# Antibody variants against an XRE family transcriptional regulator from Skermanella

Target sequence: MKTRSFRIDKRYYAYLRLVSDIKHALTQALAEEHAERGLTMADMARVLDVDRSHISRKLSGETNMTLETLADLAYALGRPVRVSLPPRDVESRQSGE

Starting Fv, numbered sequentially along each chain: VH: QVQLQQPGTDLVKPGASVKLSCKASGYDITSYVMHWVKQRPGQGLEWIGNILPRKGTTNQNEKFKNKATLTVDKSSSTAYMHLSSLTSEDSAVYYCAILIPFGNYWGQGTTLTVSS VL: DIVMTQSQKFMSTSVGDRVSVTCKASQNVGSEVAWYQQKPGQSPKALIYSADLRNSGVPDRFTGSGSGTDFTLTISDVQSEDLTEYFCEQYYSRLSTFGGGTKLEIK

Co-folded model of the target and the binder:
Amino acid sequence: MKTRSFRIDKRYYAYLRLVSDIKHALTQALAEEHAERGLTMADMARVLDVDRSHISRKLSGETNMTLETLADLAYALGRPVRVSLPPRDVESRQSGE
Amino acid sequence: QVQLQQPGTDLVKPGASVKLSCKASGYDITSYVMHWVKQRPGQGLEWIGNILPRKGTTNQNEKFKNKATLTVDKSSSTAYMHLSSLTSEDSAVYYCAILIPFGNYWGQGTTLTVSS
Amino acid sequence: DIVMTQSQKFMSTSVGDRVSVTCKASQNVGSEVAWYQQKPGQSPKALIYSADLRNSGVPDRFTGSGSGTDFTLTISDVQSEDLTEYFCEQYYSRLSTFGGGTKLEIK
């Protein structure tokens, strides 16, 4: 028996959006650091003492990412992580009711 | 969704210059490094260079150092490649592209014809 | 400049076969290699990145392998739509380069 509620589906989609946003930000940063100073996934893997394929999988979305993993990747990129939870605007409040 | 829009064709005379455009939509043009690739008829892909839109930093194939200049206009969400001193060797399809590890976005290419 | 060499410009194969396209780098590029497919009149399509990771939506019959200087794109169970052109690319350097391409043809 499948049980799905509107609230449960909405939470899962919010999770998927966050995962997508974080991976987008990390891949953007990697592309910028590569273009600027030649940083590679291999360099990141060396800094973090992990296999490069683990970096690629985290960036590709094949595995879930912990906060510790996000912090490690940002460290290897030389980039700070900043988080905000902005209030909804008028359009968002209307749809979010 | 990310889209890169390029004019389909451009016809220019030898010795002239041309500015090829690549309009980005569906994302902030400063989000990714923009690449340019040349392909002559029946030939392979040749990487020209890239530009980091946030800083204007470029990396270019030495072959194109004095041929191509890469810029971005953030206000119009458009990347440009200026080609100078055109010859028949410059007749090709020119692609703009965003090349990331798990996804690529390519323009449809502009066919440049350099002819008397 | 890092030269990427695809020694076979043309390869003959049949539907259902297994075919391997090779690419050799002039120096060690680690695993920073991508593979592209290009059909006539179309933009290139990314198949493989990081030498052996499939891009989203790419069929399982496409596999990449190799590291250092020798790289291979293997197509198992070749389909008629696969009879087109393939390029490797190194992005190890800030100055990317492509291989010369390999066209797969019907035997």
């Amino acid at each position: 028996m499948k049980t799905r509620s509107f609230r449960i589906d909405k939470r899962y989609y919010a999770y998927l959006r966050l995962v997508s946003d974080i991976k987008h930000a990390l891949t953007q940063a990697l592309a910028e650091e590569h273009a600027e100073r030649g940083l590679t996934m291999a360099d990141m893997a060396r800094v973090l003492d992990v296999d490069r394929s683990h970096i690629s999988r985290k960036l590709s979305g094949e595995t879930n990412m912990t906060l510790e993993t996000l912090a490690d990747l940002a460290y290897a990129l030389g980039r700070p992580v900043r988080v905000s939870l902005p209030p909804r605007d008028v359009e968002s409040r209307q749809s979010g009711e | 969704q990310v889209q890169l829009q390029q004019p389909g064709t451009d016809l220019v005379k030898p010795g002239a210059s041309v500015k090829l455009s690549c309009k980005a939509s569906g994302y902030d043009i400063t989000s990714y490094v923009m690449h340019w690739v040349k392909q002559r008829p029946g030939q392979g892909l040749e990487w020209i260079g890239n530009i980091l839109p946030r800083k204007g930093t470029t990396n270019q194939n030495e072959k194109f150092k004095n041929k191509a200049t890469l810029t971005v206009d953030k206000s119009s969400s458009t990347a440009y490649m200026h080609l100078s001193s055109l010859t028949s060797e410059d007749s090709a399809v020119y692609y703009c592209a965003i090349l990331i590890p798990f996804g690529n976005y390519w323009g449809q290419g502009t066919t440049l014809t350099v002819s008397s | 400049d890092i030269v990427m060499t695809q020694s076979q410009k043309f390869m003959s194969t049949s539907v259902g076969d297994r075919v391997s396209v090779t690419c050799k780098a002039s120096q060690n590029v680690g695993s920073e290699v991508a593979w592209y497919q290009q059909k006539p009149g179309q933009s290139p399509k990314a198949l493989i990145y990081s030498a052996d990771l499939r891009n989203s939506g790419v069929p399982d019959r496409f596999t990449g392998s190799g590291s250092g200087t020798d790289f291979t794109l293997t197509i198992s169970d070749v389909q008629s739509e696969d009879l087109t052109e393939y390029f490797c690319e190194q992005y190890y350097s800030r100055l990317s380069t492509f291989g010369g391409g390999t066209k797969l043809e019907i035997k």

None of these antibodies was made or assayed, so all structures and binding effects are computed predictions.

## Heavy F102H and light R94W

Together, heavy F102H and light R94W were expected to reduce affinity. Heavy F102 had packed against target T27, L59 and S60, while light R94 hydrogen-bonded to the backbone of target E36 and lay against R37 and G38. Tryptophan lacks arginine's flexible reach, and histidine is more polar than phenylalanine, but the variant could not be placed reliably and neither change could be singled out.

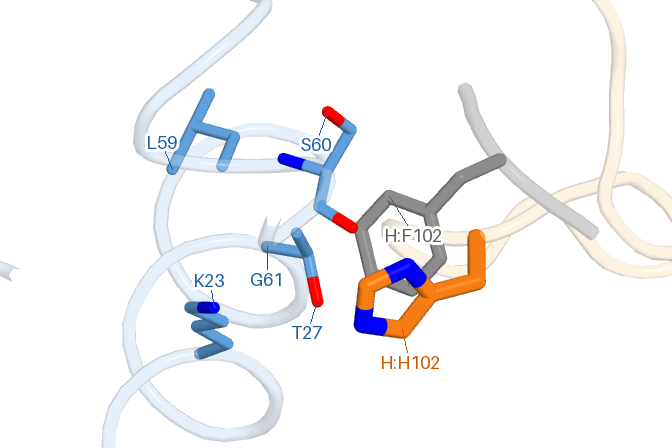
Heavy F102H is overlaid on the parent's pose near target T27, L59 and S60, with the old side chain gray, the new one orange and target residues blue. Dashes in these pictures mark polar contacts in a single prediction; the text counts only contacts that most of the models share.

## Light S50K and light Y91W

Pairing light S50K with light Y91W was expected to weaken binding. Light S50 had grazed target M41, R52 and S56, so lysine may have brought a positive charge too near that arginine. Light Y91 had hydrogen-bonded to target H34 through its backbone, a bond that needs no larger ring. No dependable pose emerged.

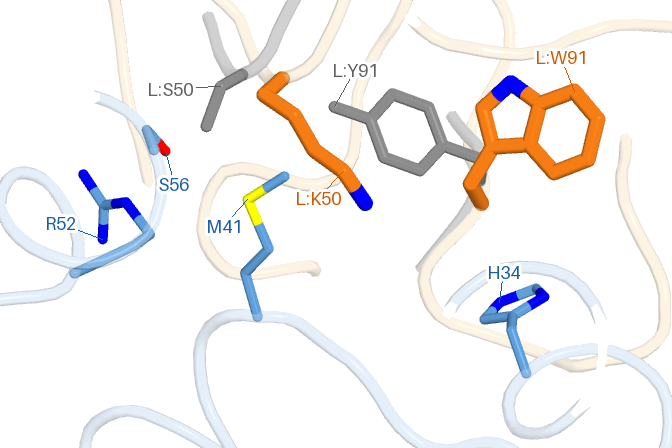
Light S50K and Y91W are shown with target H34, M41, R52 and S56.

## Heavy L52Y and heavy T57K

The variant with heavy L52Y and T57K was expected to have lower affinity. In the parent sequence, heavy L52 rested on target E32 and heavy T57 hydrogen-bonded to target E36. Lysine might have paired with that glutamate, but any benefit was hidden or absent. Tyrosine may have been too bulky, although the binding arrangement was too uncertain to tell.

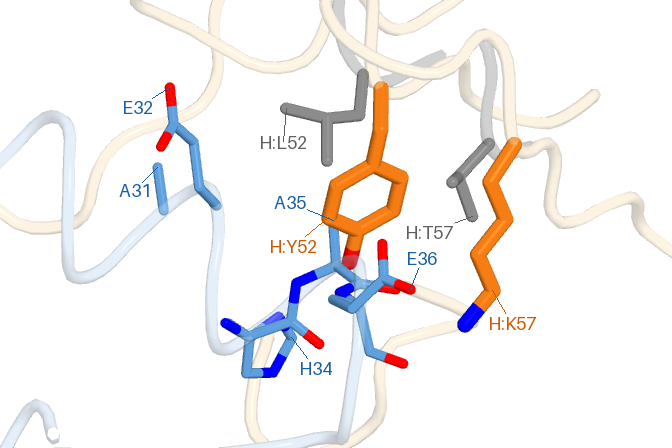
Heavy L52Y and T57K are overlaid on the parent's pose beside target E32, A35 and E36.

## Heavy L52Y and light S31N

With light S31N as its partner, heavy L52Y was expected to reduce affinity. Light S31 had only brushed target R52, leaving little to lose, whereas heavy L52 had packed on target E32. The new contacts were unresolved, but two setbacks sharing the tyrosine cast suspicion on it.

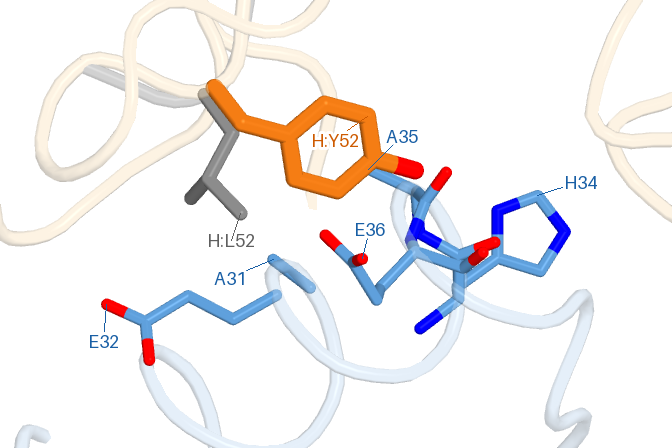
Heavy L52Y is superimposed on the parent's pose near target A31, E32, A35 and E36.

## Heavy L52F and heavy R54S

A drop in affinity was expected from heavy L52F with R54S. Serine could not keep the salt bridge from heavy R54 to target E32, though it removed a positive charge close to target R79. Phenylalanine again put a ring where leucine had met target E32. Either change could have been costly, and the model did not settle on a pose.

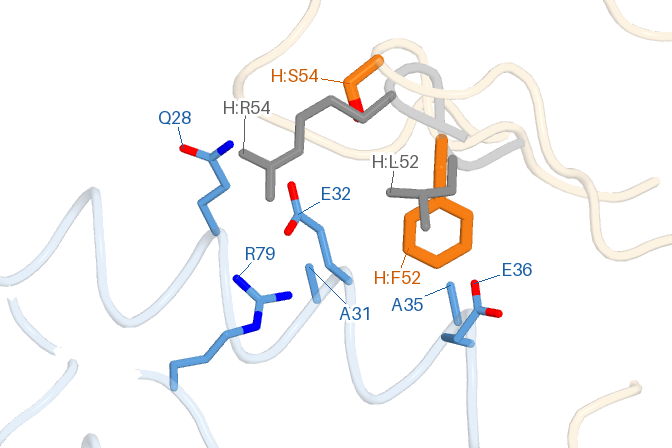
Heavy L52F and R54S are laid over the parent's pose with target E32, E36 and R79.

## Heavy L52Y and heavy F102V

Heavy L52Y combined with F102V was expected to lower affinity. Valine offers less surface than the phenylalanine that had spanned target T27, L59 and S60, but its contacts could not be modelled with confidence. Every aromatic replacement of heavy L52 had fared worse, suggesting limited room beside target E32. The starting design remained the parent sequence.

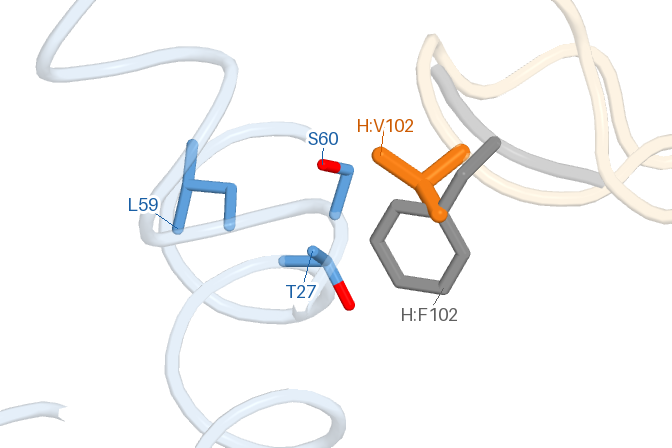
Heavy F102V is overlaid on the parent's pose among target T27, L59 and S60.

## Heavy S31G and light S31H

Heavy S31G and light S31H were together expected to enhance affinity. Where light S31 had scarcely reached target R52, the larger histidine packed against it and formed a hydrogen bond. Heavy G31 lost the backbone hydrogen bond to target Q28 and merely skimmed Q28 and E32.

Elsewhere, heavy I100 gained packing on target T27, heavy F102 reached target M41, and light Y49 hydrogen-bonded to target S56. These gains may have outweighed the lost bond. Both changes entered the parent sequence.

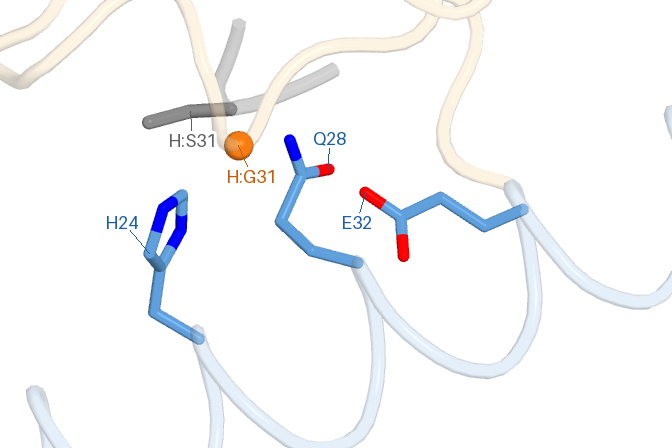
Heavy S31G is shown beside target H24, Q28 and E32.

## Heavy N50F and light L53T

Heavy N50F with light L53T was expected to reduce affinity sharply. Heavy N50 had made only faint contact with target A35, as had light L53 with target R52 and S56. Those contacts did not explain so large an effect. Phenylalanine may have crowded the neighboring loops, but there was no reliable pose to check.

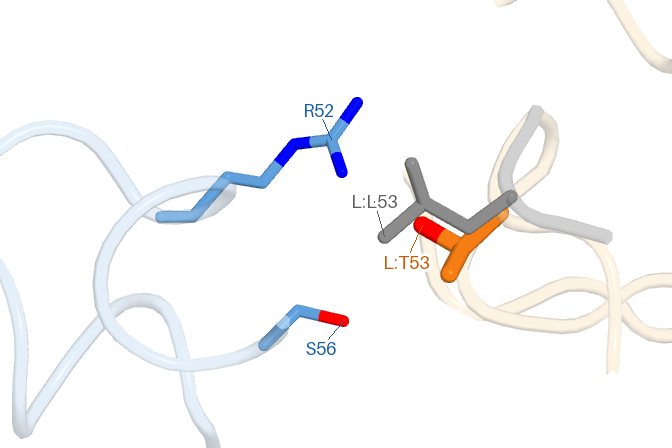
Light L53T is superimposed on the parent's pose near target R52 and S56.

## Light D52M and light Y92Q

Affinity was expected to fall with light D52M and Y92Q. Light D52 had formed a salt bridge with target R52, which uncharged methionine cannot supply, while light Y92 had hardly met target H34. The variant's placement was uncertain, but losing the charge pair seemed the likelier cost.

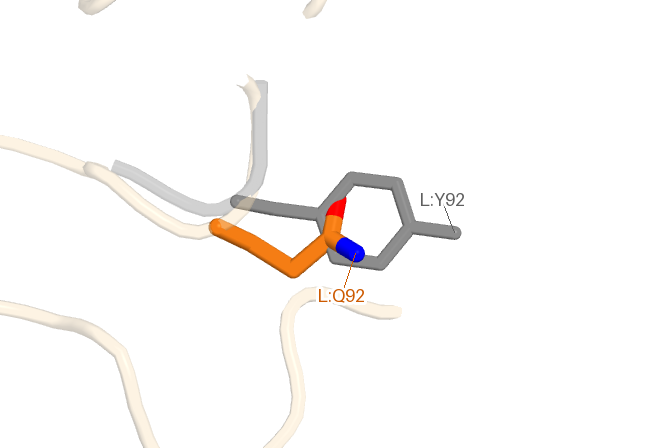
Light Y92Q is shown with no target residue close enough to draw.

## Heavy Y32R and heavy I100K

Heavy Y32R and I100K were expected to cause a large loss of affinity. Heavy Y32 had packed on target H24, and heavy I100 on target T27. Long, charged side chains probably suited these close contacts poorly, since burying a charge without a partner is costly. No trustworthy structure was obtained.

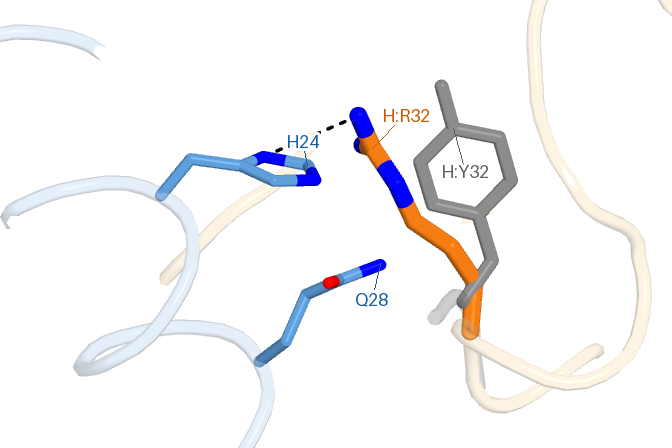
Heavy Y32R is shown near target H24 and Q28.

## Heavy T30E and heavy L52N

The combination of heavy T30E and L52N was expected to bind much more weakly. Heavy T30 had just touched target E32, so glutamate risked charge repulsion. Heavy L52 by then packed across target E32, A35 and E36, and asparagine offered less nonpolar surface for that role. Both explanations remained tentative without a firm pose.

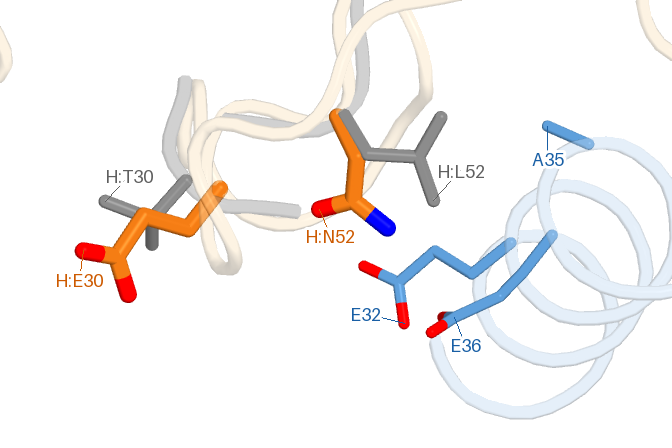
Heavy L52N and T30E are overlaid on the parent's pose by target E32, A35 and E36.

## Heavy L52I and heavy G103W

Heavy L52I with G103W was expected to enhance affinity. Heavy G103 had made no lasting target contact, whereas tryptophan packed on target H24 and T27 and hydrogen-bonded to T27. Heavy I52 kept the packing on target A35 and E36, though not E32, and heavy I100 gained target A31.

The tryptophan plausibly filled unused space while isoleucine preserved a compact, nonpolar side chain, but their contributions were not separated. This variant became the parent sequence.

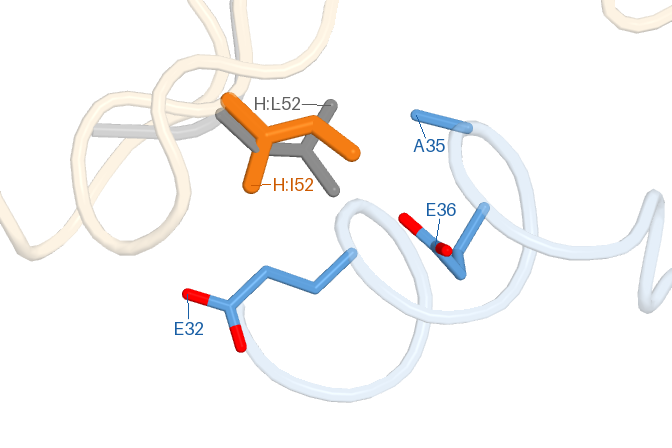
Heavy L52I is shown against target E32, A35 and E36.

## Heavy Y32M and heavy N59D

A steep decline in affinity was expected for heavy Y32M with N59D. Heavy Y32 had both packed on and hydrogen-bonded to target H24, and methionine has neither its ring nor its hydroxyl. Heavy N59 had hydrogen-bonded to the backbone of target A35, and aspartate cannot donate to a carbonyl as asparagine can. Both bonds were probably at risk, though the complex was poorly defined.

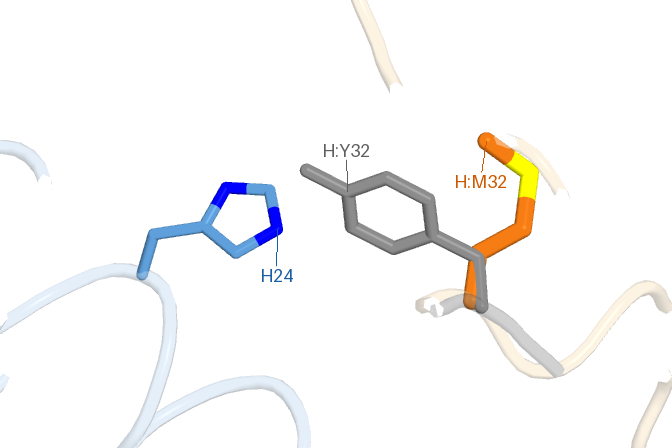
Heavy Y32M is shown next to target H24.

## Heavy F102N and light H31E

Heavy F102N and light H31E were expected to leave affinity about unchanged. Light E31 kept the packing on target R52 and exchanged the hydrogen bond for a salt bridge. Heavy F102 had packed only on target S60 in this parent, and asparagine barely reached it. Packing was also lost between heavy V33 and target A31, and between heavy P101 and target M41. The charge pair may have offset these losses, and the parent sequence was retained.

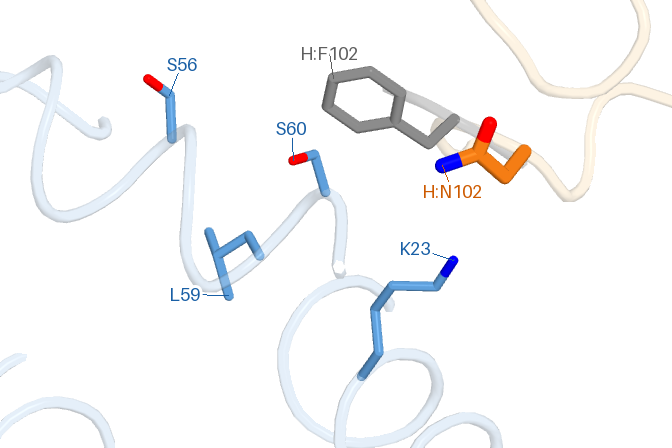
Heavy F102N is shown with target K23, S56, L59 and S60.

## Heavy R54Y and light H31S

Heavy R54Y, paired with the reversion light H31S, was expected to reduce affinity. Heavy Y54 still packed on target E32 but could not form the salt bridge. Light S31 gave up the histidine's hydrogen bond and packing, leaving only a glancing contact with target R52. Both losses fitted a need for polar partners at these charged target residues.

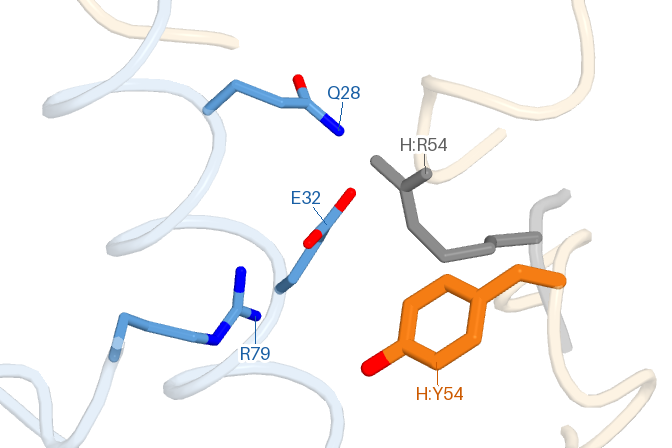
Heavy R54Y is shown near target Q28, E32 and R79.

## Heavy D28T and light Y91T

Heavy D28T and light Y91T were expected to enhance affinity greatly. Heavy D28 had no persistent target contact, but threonine, with its hydroxyl and methyl, hydrogen-bonded to target H24 and packed against it. Light T91 kept the backbone hydrogen bond to target H34, so that bond did not require a ring.

Light Y49 gained packing on target S56, while heavy W103 lost its packing on target T27 and light R94 lost its bond to the target E36 backbone. The new H24 contact was the most visible explanation, though the smaller light T91 may also have eased the fit. Both changes were kept.

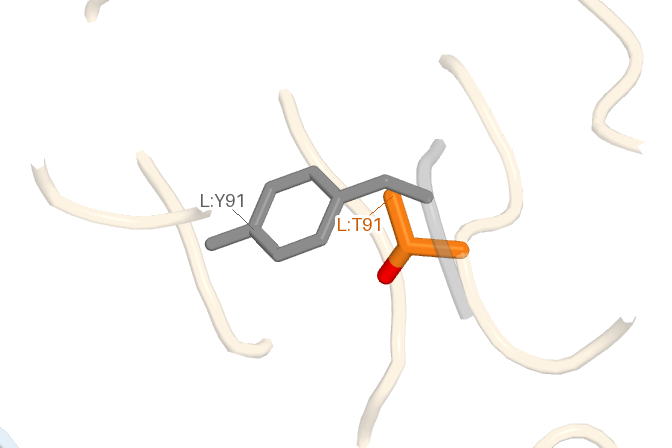
Light Y91T is shown with no target residue within drawing range.

## The resulting design

That last variant was the best overall, with a confidently modelled interface and far higher expected affinity than the start. It carried heavy D28T, S31G, L52I and G103W, and light S31H and Y91T.

Final sequence: VH: QVQLQQPGTDLVKPGASVKLSCKASGYTITGYVMHWVKQRPGQGLEWIGNIIPRKGTTNQNEKFKNKATLTVDKSSSTAYMHLSSLTSEDSAVYYCAILIPFWNYWGQGTTLTVSS VL: DIVMTQSQKFMSTSVGDRVSVTCKASQNVGHEVAWYQQKPGQSPKALIYSADLRNSGVPDRFTGSGSGTDFTLTISDVQSEDLTEYFCEQTYSRLSTFGGGTKLEIK

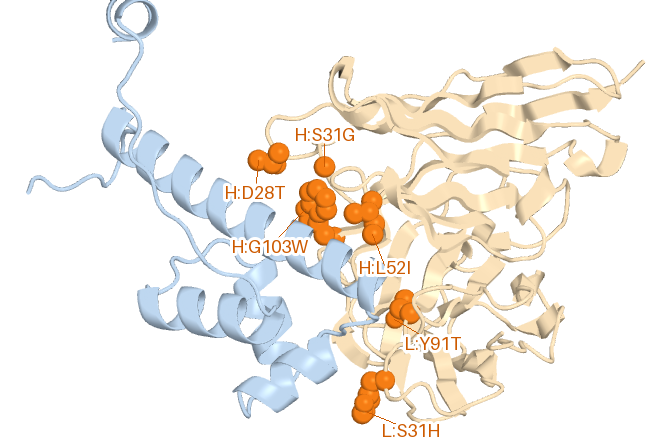
The final complex shows the target in pale blue, the binder in pale orange and side chains that differ from the start as orange spheres.

## What the predictions favored

Because changes came in pairs, these preferences are inferences. Around target H24, the predictions favored side chains that pack and can hydrogen-bond: heavy T28, Y32 and W103. Both variants replacing heavy Y32 fared far worse.

Along the helical surface from target T27 to E36, they favored compact nonpolar residues at heavy V33, I52 and I100. Heavy R54 and K55 supplied positive charge for target E32 and E36, although heavy R54 remained close to target R79. Heavy N59 bonded to the target A35 backbone, and the backbones of light T91 and S93 bonded to target H34.

Target R52 favored polar or acidic partners: light D52, light S50, and histidine or possibly glutamate at light 31. Heavy P101, heavy F102 and light Y49 covered target M41, with heavy F102 also reaching L59 and S60. That phenylalanine appeared replaceable only in the variant that added light E31.

The predictions argued against aromatic rings or asparagine at heavy 52, bulk at heavy 50 or light 91, and positive charge at heavy 32, heavy 100 or light 50. They also disfavored acid at heavy 30 or 59, and giving up the salt bridges to target E32 and R52.